# Side-chain replacements in a nanobody against a Fibrobacter protein phosphatase

Target, a protein phosphatase from Fibrobacter sp.: MTLKNFSWVLPGKLAGSDIPGRYSSEPDDVRSDLQKMQSEGIAYLVSLEKPEGPIEEICTELGIEWNYFPIQDFKVPENGEKFLALIKQIITAFESGKPVCIHCYAGIGRTGLVLSCVFGYYFSLKASSAIAAVRRNRAALDTPEQECFVKDFLSSYEY

Starting nanobody, numbered sequentially along the chain: QVQLQESGGGLVQAGGSLRLSCAASGSIAGASALGWYRQAPGKLRELVAAILSDGLTLYADSVKGRFTISRDNAKNTVYLQMNSLKAEDTAVYYCNALFYRGGRRYKYWGQGTQVTVSS

The two are predicted to dock like this:
Amino acid sequence: MTLKNFSWVLPGKLAGSDIPGRYSSEPDDVRSDLQKMQSEGIAYLVSLEKPEGPIEEICTELGIEWNYFPIQDFKVPENGEKFLALIKQIITAFESGKPVCIHCYAGIGRTGLVLSCVFGYYFSLKASSAIAAVRRNRAALDTPEQECFVKDFLSSYEY
Amino acid sequence: QVQLQESGGGLVQAGGSLRLSCAASGSIAGASALGWYRQAPGKLRELVAAILSDGLTLYADSVKGRFTISRDNAKNTVYLQMNSLKAEDTAVYYCNALFYRGGRRYKYWGQGTQVTVSS
Repeated sequence: MTLKNFSWVLPGKLAGSDIPGRYSSEPDDVRSDLQKMQSEGIAYLVSLEKPEGPIEEICTELGIEWNYFPIQDFKVPENGEKFLALIKQIITAFESGKPVCIHCYAGIGRTGLVLSCVFGYYFSLKASSAIAAVRRNRAALDTPEQECFVKDFLSSYEY
Repeated sequence: QVQLQESGGGLVQAGGSLRLSCAASGSIAGASALGWYRQAPGKLRELVAAILSDGLTLYADSVKGRFTISRDNAKNTVYLQMNSLKAEDTAVYYCNALFYRGGRRYKYWGQGTQVTVSS
């Protein structure tokens, strides 16, 4: 089973998934997972945890821009300025016609954190609304610390 | 610069309906999001409904199935159809337009229209 947990939160622009190669790290199986993302139209992939195998090479072959932004499992981003830059990069990508997928391991905690922050920042929503919007389409956020991070991040940019 | 003007508010009996309109002074076709917010006395402003640039709609849980947001780009107007109104829906309703241009967010608000639901 490839990409067991793929779904759009903003159709044609922003999606989440579990880690490519989650159920098999063989290069052909990692490639098959990325090919399914490509078939959905994904052109920009943010890895919050590095997939096994030759991820960058396969993404290059498939025309998928790869961005590695590590967040430890069950944790939150450590650098606010770098995280804001990531959010803006994601928005720039899908606004320029490059649909974006975010993944961690299971596609829930860290992926949900980033998706909620992108969605809330882009649409100027407070955390409760952004999280609820993401949760319409997928399970999101593993820990109270992750929820607090989303709240703190979005309230810094609420107007 | 976009200016927003709400209309259609008023006094209505519980169970009744109202349709709010929001007229924009400029084009809303390029908006990233259009929304309706509300604020009751002593409470924080809350999102009621939003329509996103790709047509996706969002609703607060308290209004799902009762309220419908829509837009008419030719008339530069956003609507909120409110059915099965409850006393808890009493609030000032604000129209909102959001534009994302050149890495900046531009947020415009209307003056608000009062909705009062009597029992």

All structures and binding effects described here are computed, and none has been measured.

## Design 1: A33→V, S53→G, L98→F

Introducing A33→V, S53→G and L98→F is predicted to weaken binding greatly. In the starting design, which remains the baseline, A33 in CDR1 and L98 in CDR3 both rest against target F123, while S53 in CDR2 only grazes the target. The variant cannot be placed reliably, perhaps because two larger side chains crowd the same ring.

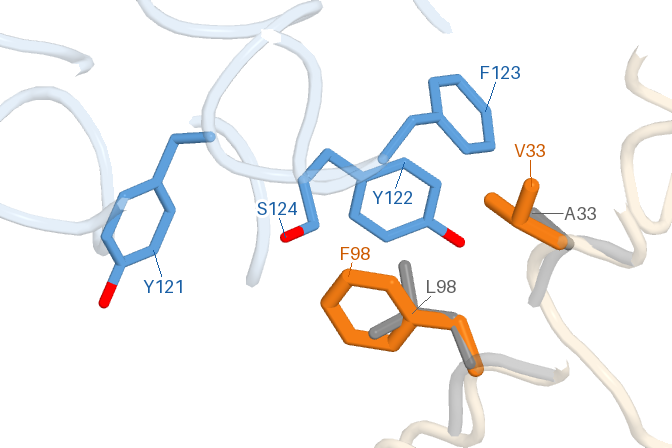
L98→F and A33→V, overlaid on the earlier pose near target Y122 and F123, with old side chains gray, new ones orange and target residues blue. Each close-up shows one of several predicted models, with close polar atoms joined by dashes; only those that persist from model to model count as bonds in the text.

## Design 2: S53→K, L58→F

Compared with the baseline, S53→K and L58→F in CDR2 are predicted to enhance affinity. K53 finds no lasting partner, and F58 meets target F119 as the leucine did. The pose shifts, however: binder S32 gains a hydrogen bond to target E95, while binder L47 and L52 reach target F123 and K13, respectively. This reseating may explain the gain, and the design becomes the baseline.

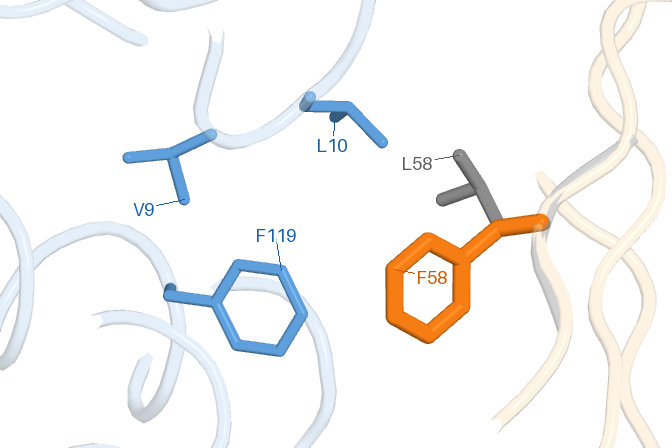
L58→F near target L10 and F119, with the old binder overlaid on the new pose.

## Design 3: D54→W, K107→Q

With D54→W and K107→Q, the binder is expected to grip more loosely. In CDR2, D54 gives up a salt bridge to target K13, and the tryptophan settles on nothing. In CDR3, Q107 keeps the hydrogen bond to target S124 but leaves target Y159. New bonds to S124 from binder R45 and R105 apparently do not compensate, so the baseline stands.

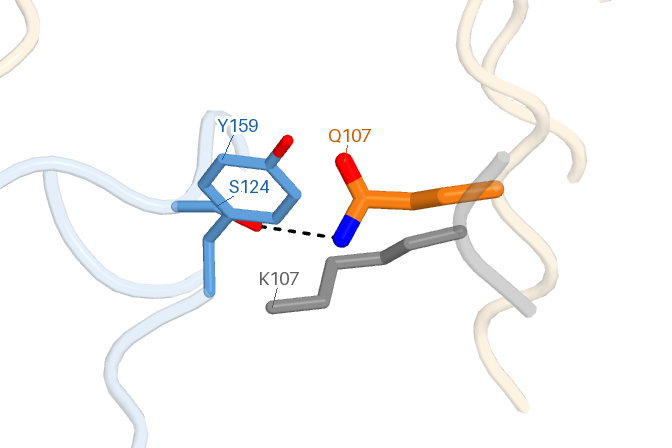
K107→Q beside target S124 and Y159.

## Design 4: D54→S, L56→I, G103→E

The predicted effect of D54→S, L56→I and G103→E is an impairment. Target K13 loses both its salt bridge with D54 and its packing with L56, as I56 reaches only target P11. In CDR3, E103 lies against target K88, but binder R105 loses a hydrogen bond to target Y157. Leaving K13 with fewer partners is a plausible cost.

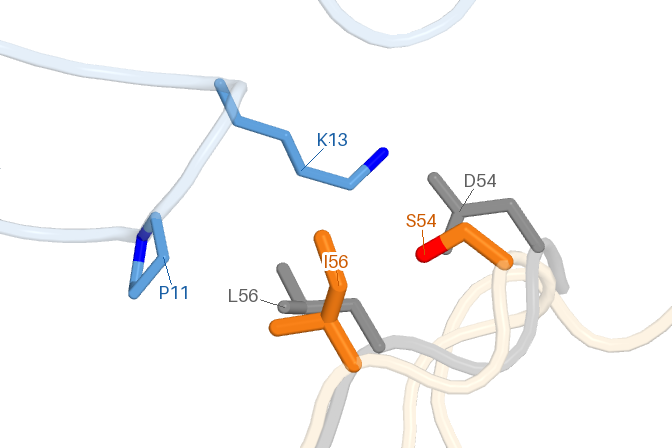
L56→I and D54→S beside target P11 and K13.

## Design 5: S32→T, K107→Q

If S32→T and K107→Q are introduced, modelled binding weakens sharply. In CDR1, T32 trades the hydrogen bond to target E95 for contact with target Y122 and F123, while Q107 only brushes target S124 and Y159. Binder L47, L52 and L56 also lose packing, suggesting a disturbance well beyond the replaced residues.

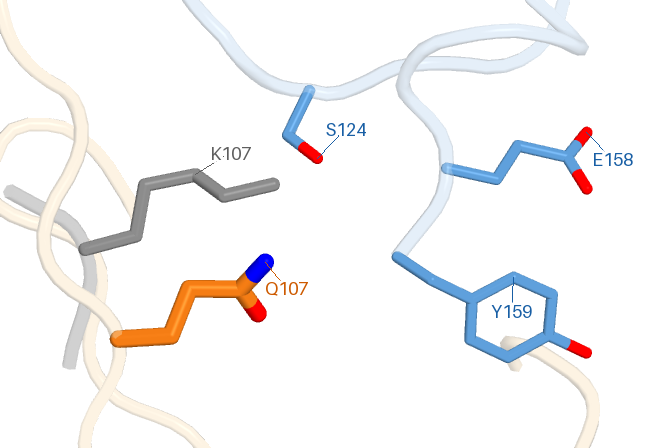
K107→Q near target S124, E158 and Y159.

## Design 6: S32→D, L56→V, L98→I

Together, S32→D, L56→V and L98→I are predicted to reduce affinity. D32 puts a negative charge beside target E95, where serine offered a hydrogen bond. V56 and I98 keep only faint contacts, and binder Y100 loses its hold on target Y122. Repulsion and poorer packing probably both contribute.

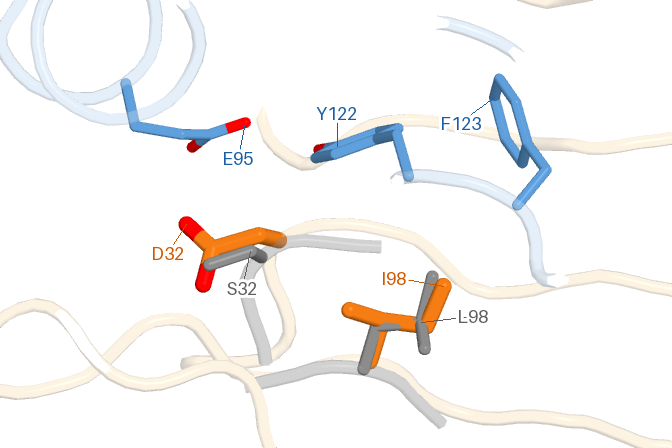
S32→D and L98→I near target E95, Y122 and F123.

## Design 7: R105→E, K107→D

Once R105→E and K107→D are made in CDR3, the predicted grip is far looser, with no dependable pose. In the baseline, R105 lies on target Y121 and bonds to the backbones of target Y121 and Y157, while K107 bonds to target S124. Shorter acidic side chains probably cannot supply the same reach or hydrogen-bond donors.

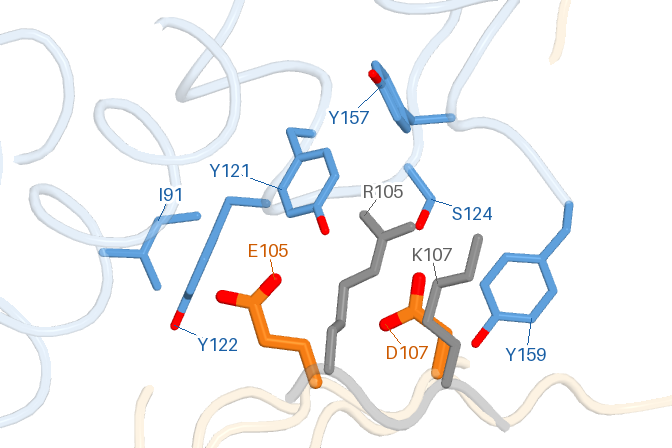
R105→E and K107→D, overlaid on the earlier pose near target Y121, S124 and Y157.

## Design 8: S32→T, L52→V, Y100→D

For S32→T, L52→V and Y100→D, the prediction is a severe impairment, and no convincing pose emerges. Baseline S32 and L52 engage target E95 and K13, respectively. Y100, in CDR3, covers target I91 and Y122 and bonds to the latter's backbone. Aspartate seems ill suited to that hydrophobic patch, though its effect is not isolated.

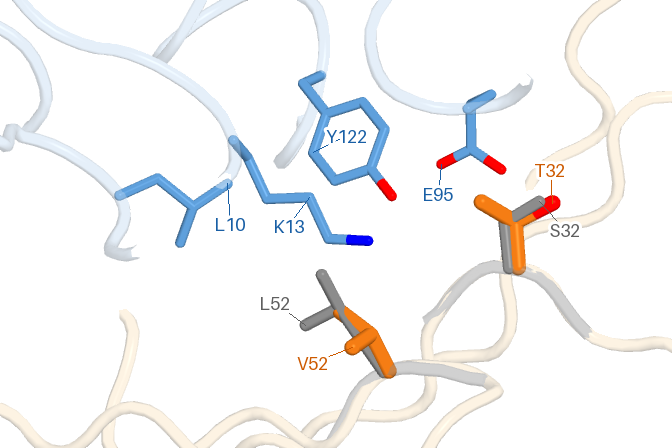
L52→V and S32→T, overlaid on the earlier pose near target K13, E95 and Y122.

## Design 9: A33→S, F58→L

Introducing A33→S and F58→L is predicted to improve binding. S33, like the alanine, makes only slight contact with target F123. The restored L58 lies against target L10 and F123, whereas phenylalanine met target F119. The flexible leucine may fit this hydrophobic surface better, but the serine could also contribute. Both replacements enter the baseline.

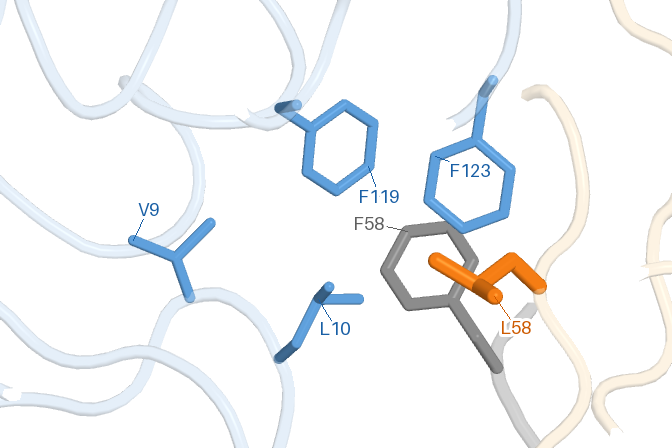
F58→L among target L10, F119 and F123.

## Design 10: L58→N, Y100→S, G103→A

Relative to the new baseline, L58→N, Y100→S and G103→A are predicted to cut affinity steeply, leaving the pose uncertain. G103 only skims target K88 and T92. The likelier cause is polar substitution at two hydrophobic contacts, L58 on target L10 and F123, and Y100 on target I91 and Y122.

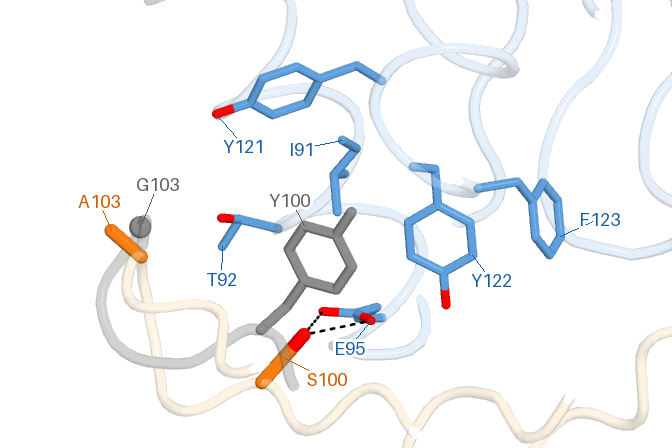
Y100→S and G103→A near target I91, T92 and Y122.

## Design 11: L98→A, Y100→F

With L98→A and Y100→F, the modelled grip loosens. A98 falls away from target F123, although binder Y37 now packs there. F100 retains target I91 but loses both the packing and the hydrogen bond with target Y122. The missing hydroxyl may matter in this pose, but the two effects cannot be separated.

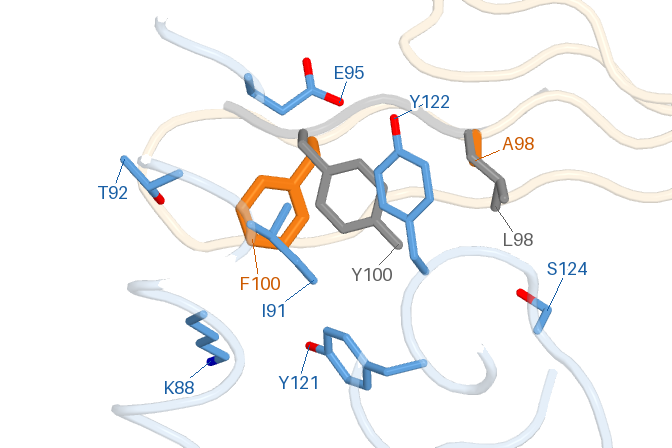
Y100→F and L98→A near target I91, Y121 and Y122.

## Design 12: S32→Y, D54→E

The expected result of S32→Y and D54→E is a large impairment. Y32 leaves target E95 to pack and hydrogen-bond with target Y122. E54 preserves the salt bridge to target K13, but its longer side chain brings negative charge close to E95. That repulsion, or the bulk of Y32, may be responsible.

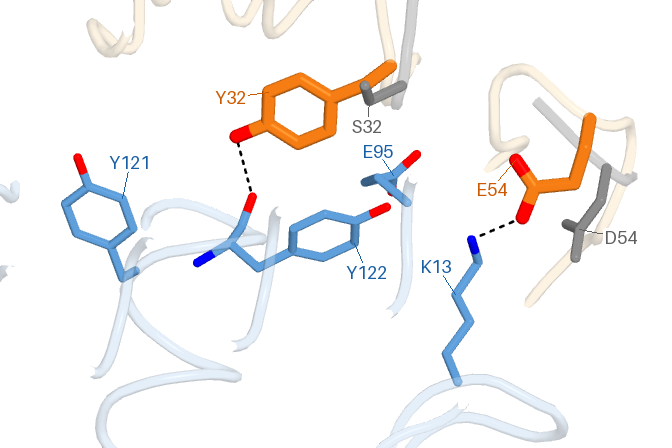
S32→Y and D54→E near target K13, E95 and Y122.

## Design 13: L52→A, Y100→L

If L52→A and Y100→L are introduced, predicted binding becomes much weaker and no reliable pose remains. Alanine is probably too short to span target K13 and F123 as L52 does. Leucine, though hydrophobic, lacks the flat ring that Y100 presents to target I91 and Y122.

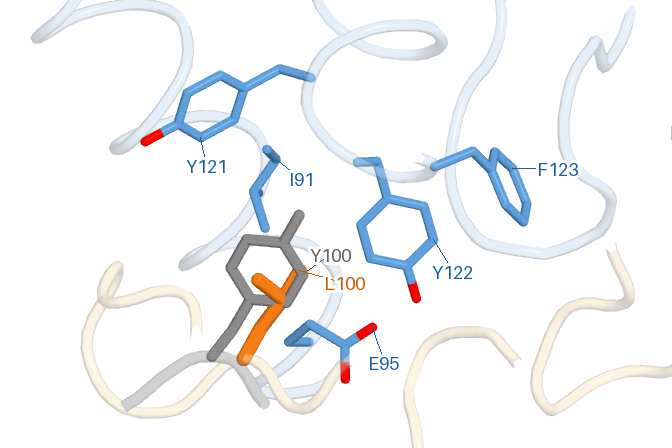
Y100→L near target I91, Y121 and Y122.

## Design 14: D54→W, L98→A

Against the baseline, D54→W and L98→A are predicted to enhance affinity. The pose shifts, and W54 replaces the salt bridge with broad packing on target K13, F94 and Y122. A98 only grazes target F123 and S124. Binder S32 leaves target E95 to settle on Y122 and F123, bonding to the Y122 backbone, while binder Y37 and L52 each lose a contact.

Both replacements appeared earlier, with other partners, in designs that fared worse. The smaller residue at 98 may allow a seating in which the tryptophan reaches the target. This design becomes the baseline.

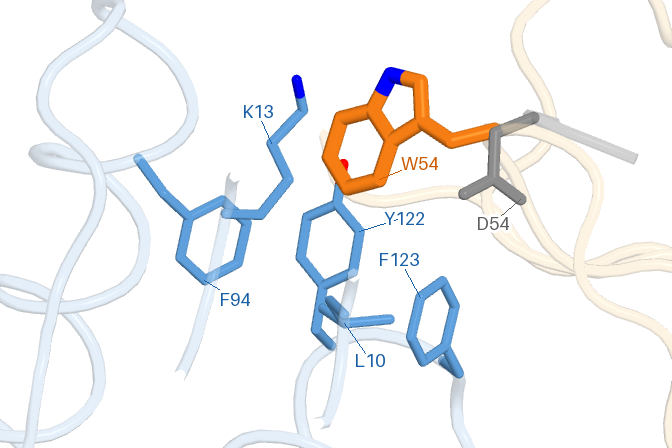
D54→W near target K13, F94 and Y122, with the old binder overlaid on the new pose.

## Design 15: Y100→F, K107→R

Once Y100→F and K107→R are made, the binder is expected to grip far more loosely. The local contacts do not explain this: F100 still covers target I91, Y121 and Y122, and R107 still meets target S124. Elsewhere, binder K53 gains a salt bridge to target E95, but binder K64 approaches the like-charged target R136. Backbone hydrogen bonds from binder R45 to target K126 and from binder T57 to R136 disappear, as does the packing of binder S32 on target F123.

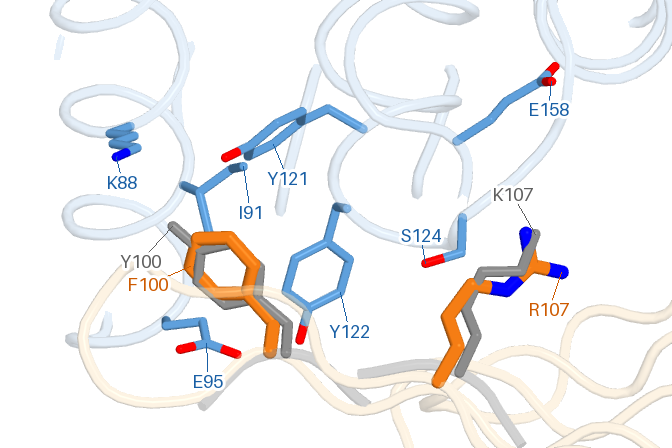
Y100→F and K107→R near target I91, Y121, Y122 and S124.

## Design 16: S32→T, S33→A, T57→Y

The prediction for S32→T, S33→A and T57→Y is an improvement. T32 keeps the packing and hydrogen bond with target Y122 but leaves target F123. A33 gives up a bond to the F123 backbone, and Y57 in CDR2 loses the one to target R136. These thinner contacts do not account for the gain. T32 may be tolerated here because position 32 no longer depends on target E95. All three replacements are kept.

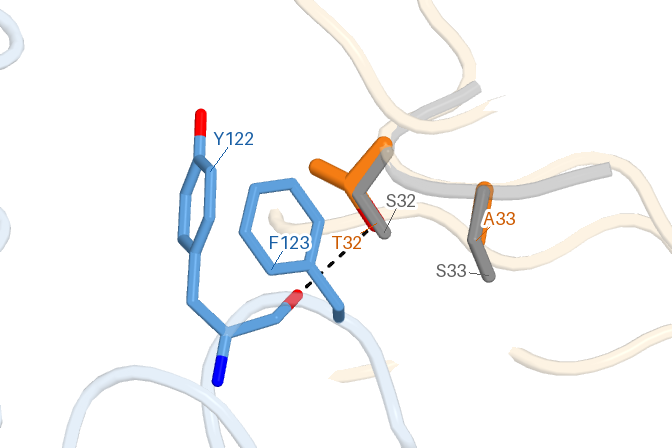
S32→T and S33→A beside target Y122 and F123.

## The resulting nanobody

Design 16 is the best overall, with a confidently modelled interface and predicted binding far better than at the start. Its net replacements are S32→T, S53→K, D54→W, T57→Y and L98→A.

Final sequence: QVQLQESGGGLVQAGGSLRLSCAASGSIAGATALGWYRQAPGKLRELVAAILKWGLYLYADSVKGRFTISRDNAKNTVYLQMNSLKAEDTAVYYCNAAFYRGGRRYKYWGQGTQVTVSS

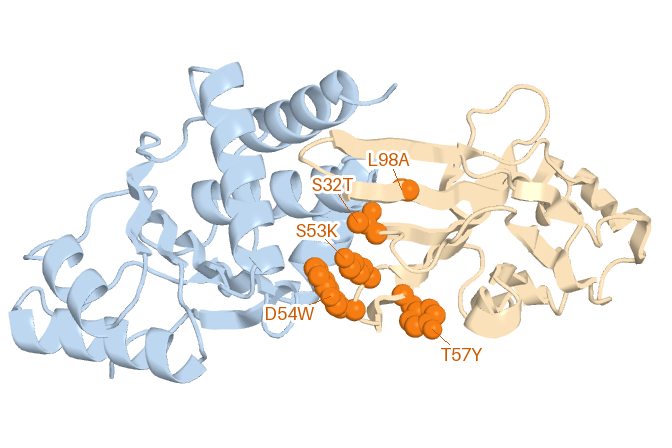
The final complex, with the target pale blue, the binder pale orange and side chains that differ from the start as orange spheres.

## What the target asks of a binder

The predictions favor hydrophobic cover around target Y121, Y122 and F123. Binder Y100 lies across target I91, Y121 and Y122, and every design that replaces it fares worse, though it is never changed alone. Tryptophan at 54 suits target K13, F94 and Y122 when paired with alanine at 98. Leucines complete the surface: binder L52 on target F119 and F123, L56 on target L10, and L58 on target L125.

At the margins, the models favor a small hydroxyl-bearing residue at 32 for the backbone of target Y122, arginine at 105 for target Y121 and Y157, and lysine at 107 beside target S124. Binder G103 and framework R45 add backbone hydrogen bonds to target K88 and K126, respectively.

The predictions argue against acidic side chains close to target E95 or at binder 105 and 107, against shortening L52, and against enlarging 33 and 98 together. They also favor judging replacements in combination, since a side chain that finds no partner in one pose can be central in another.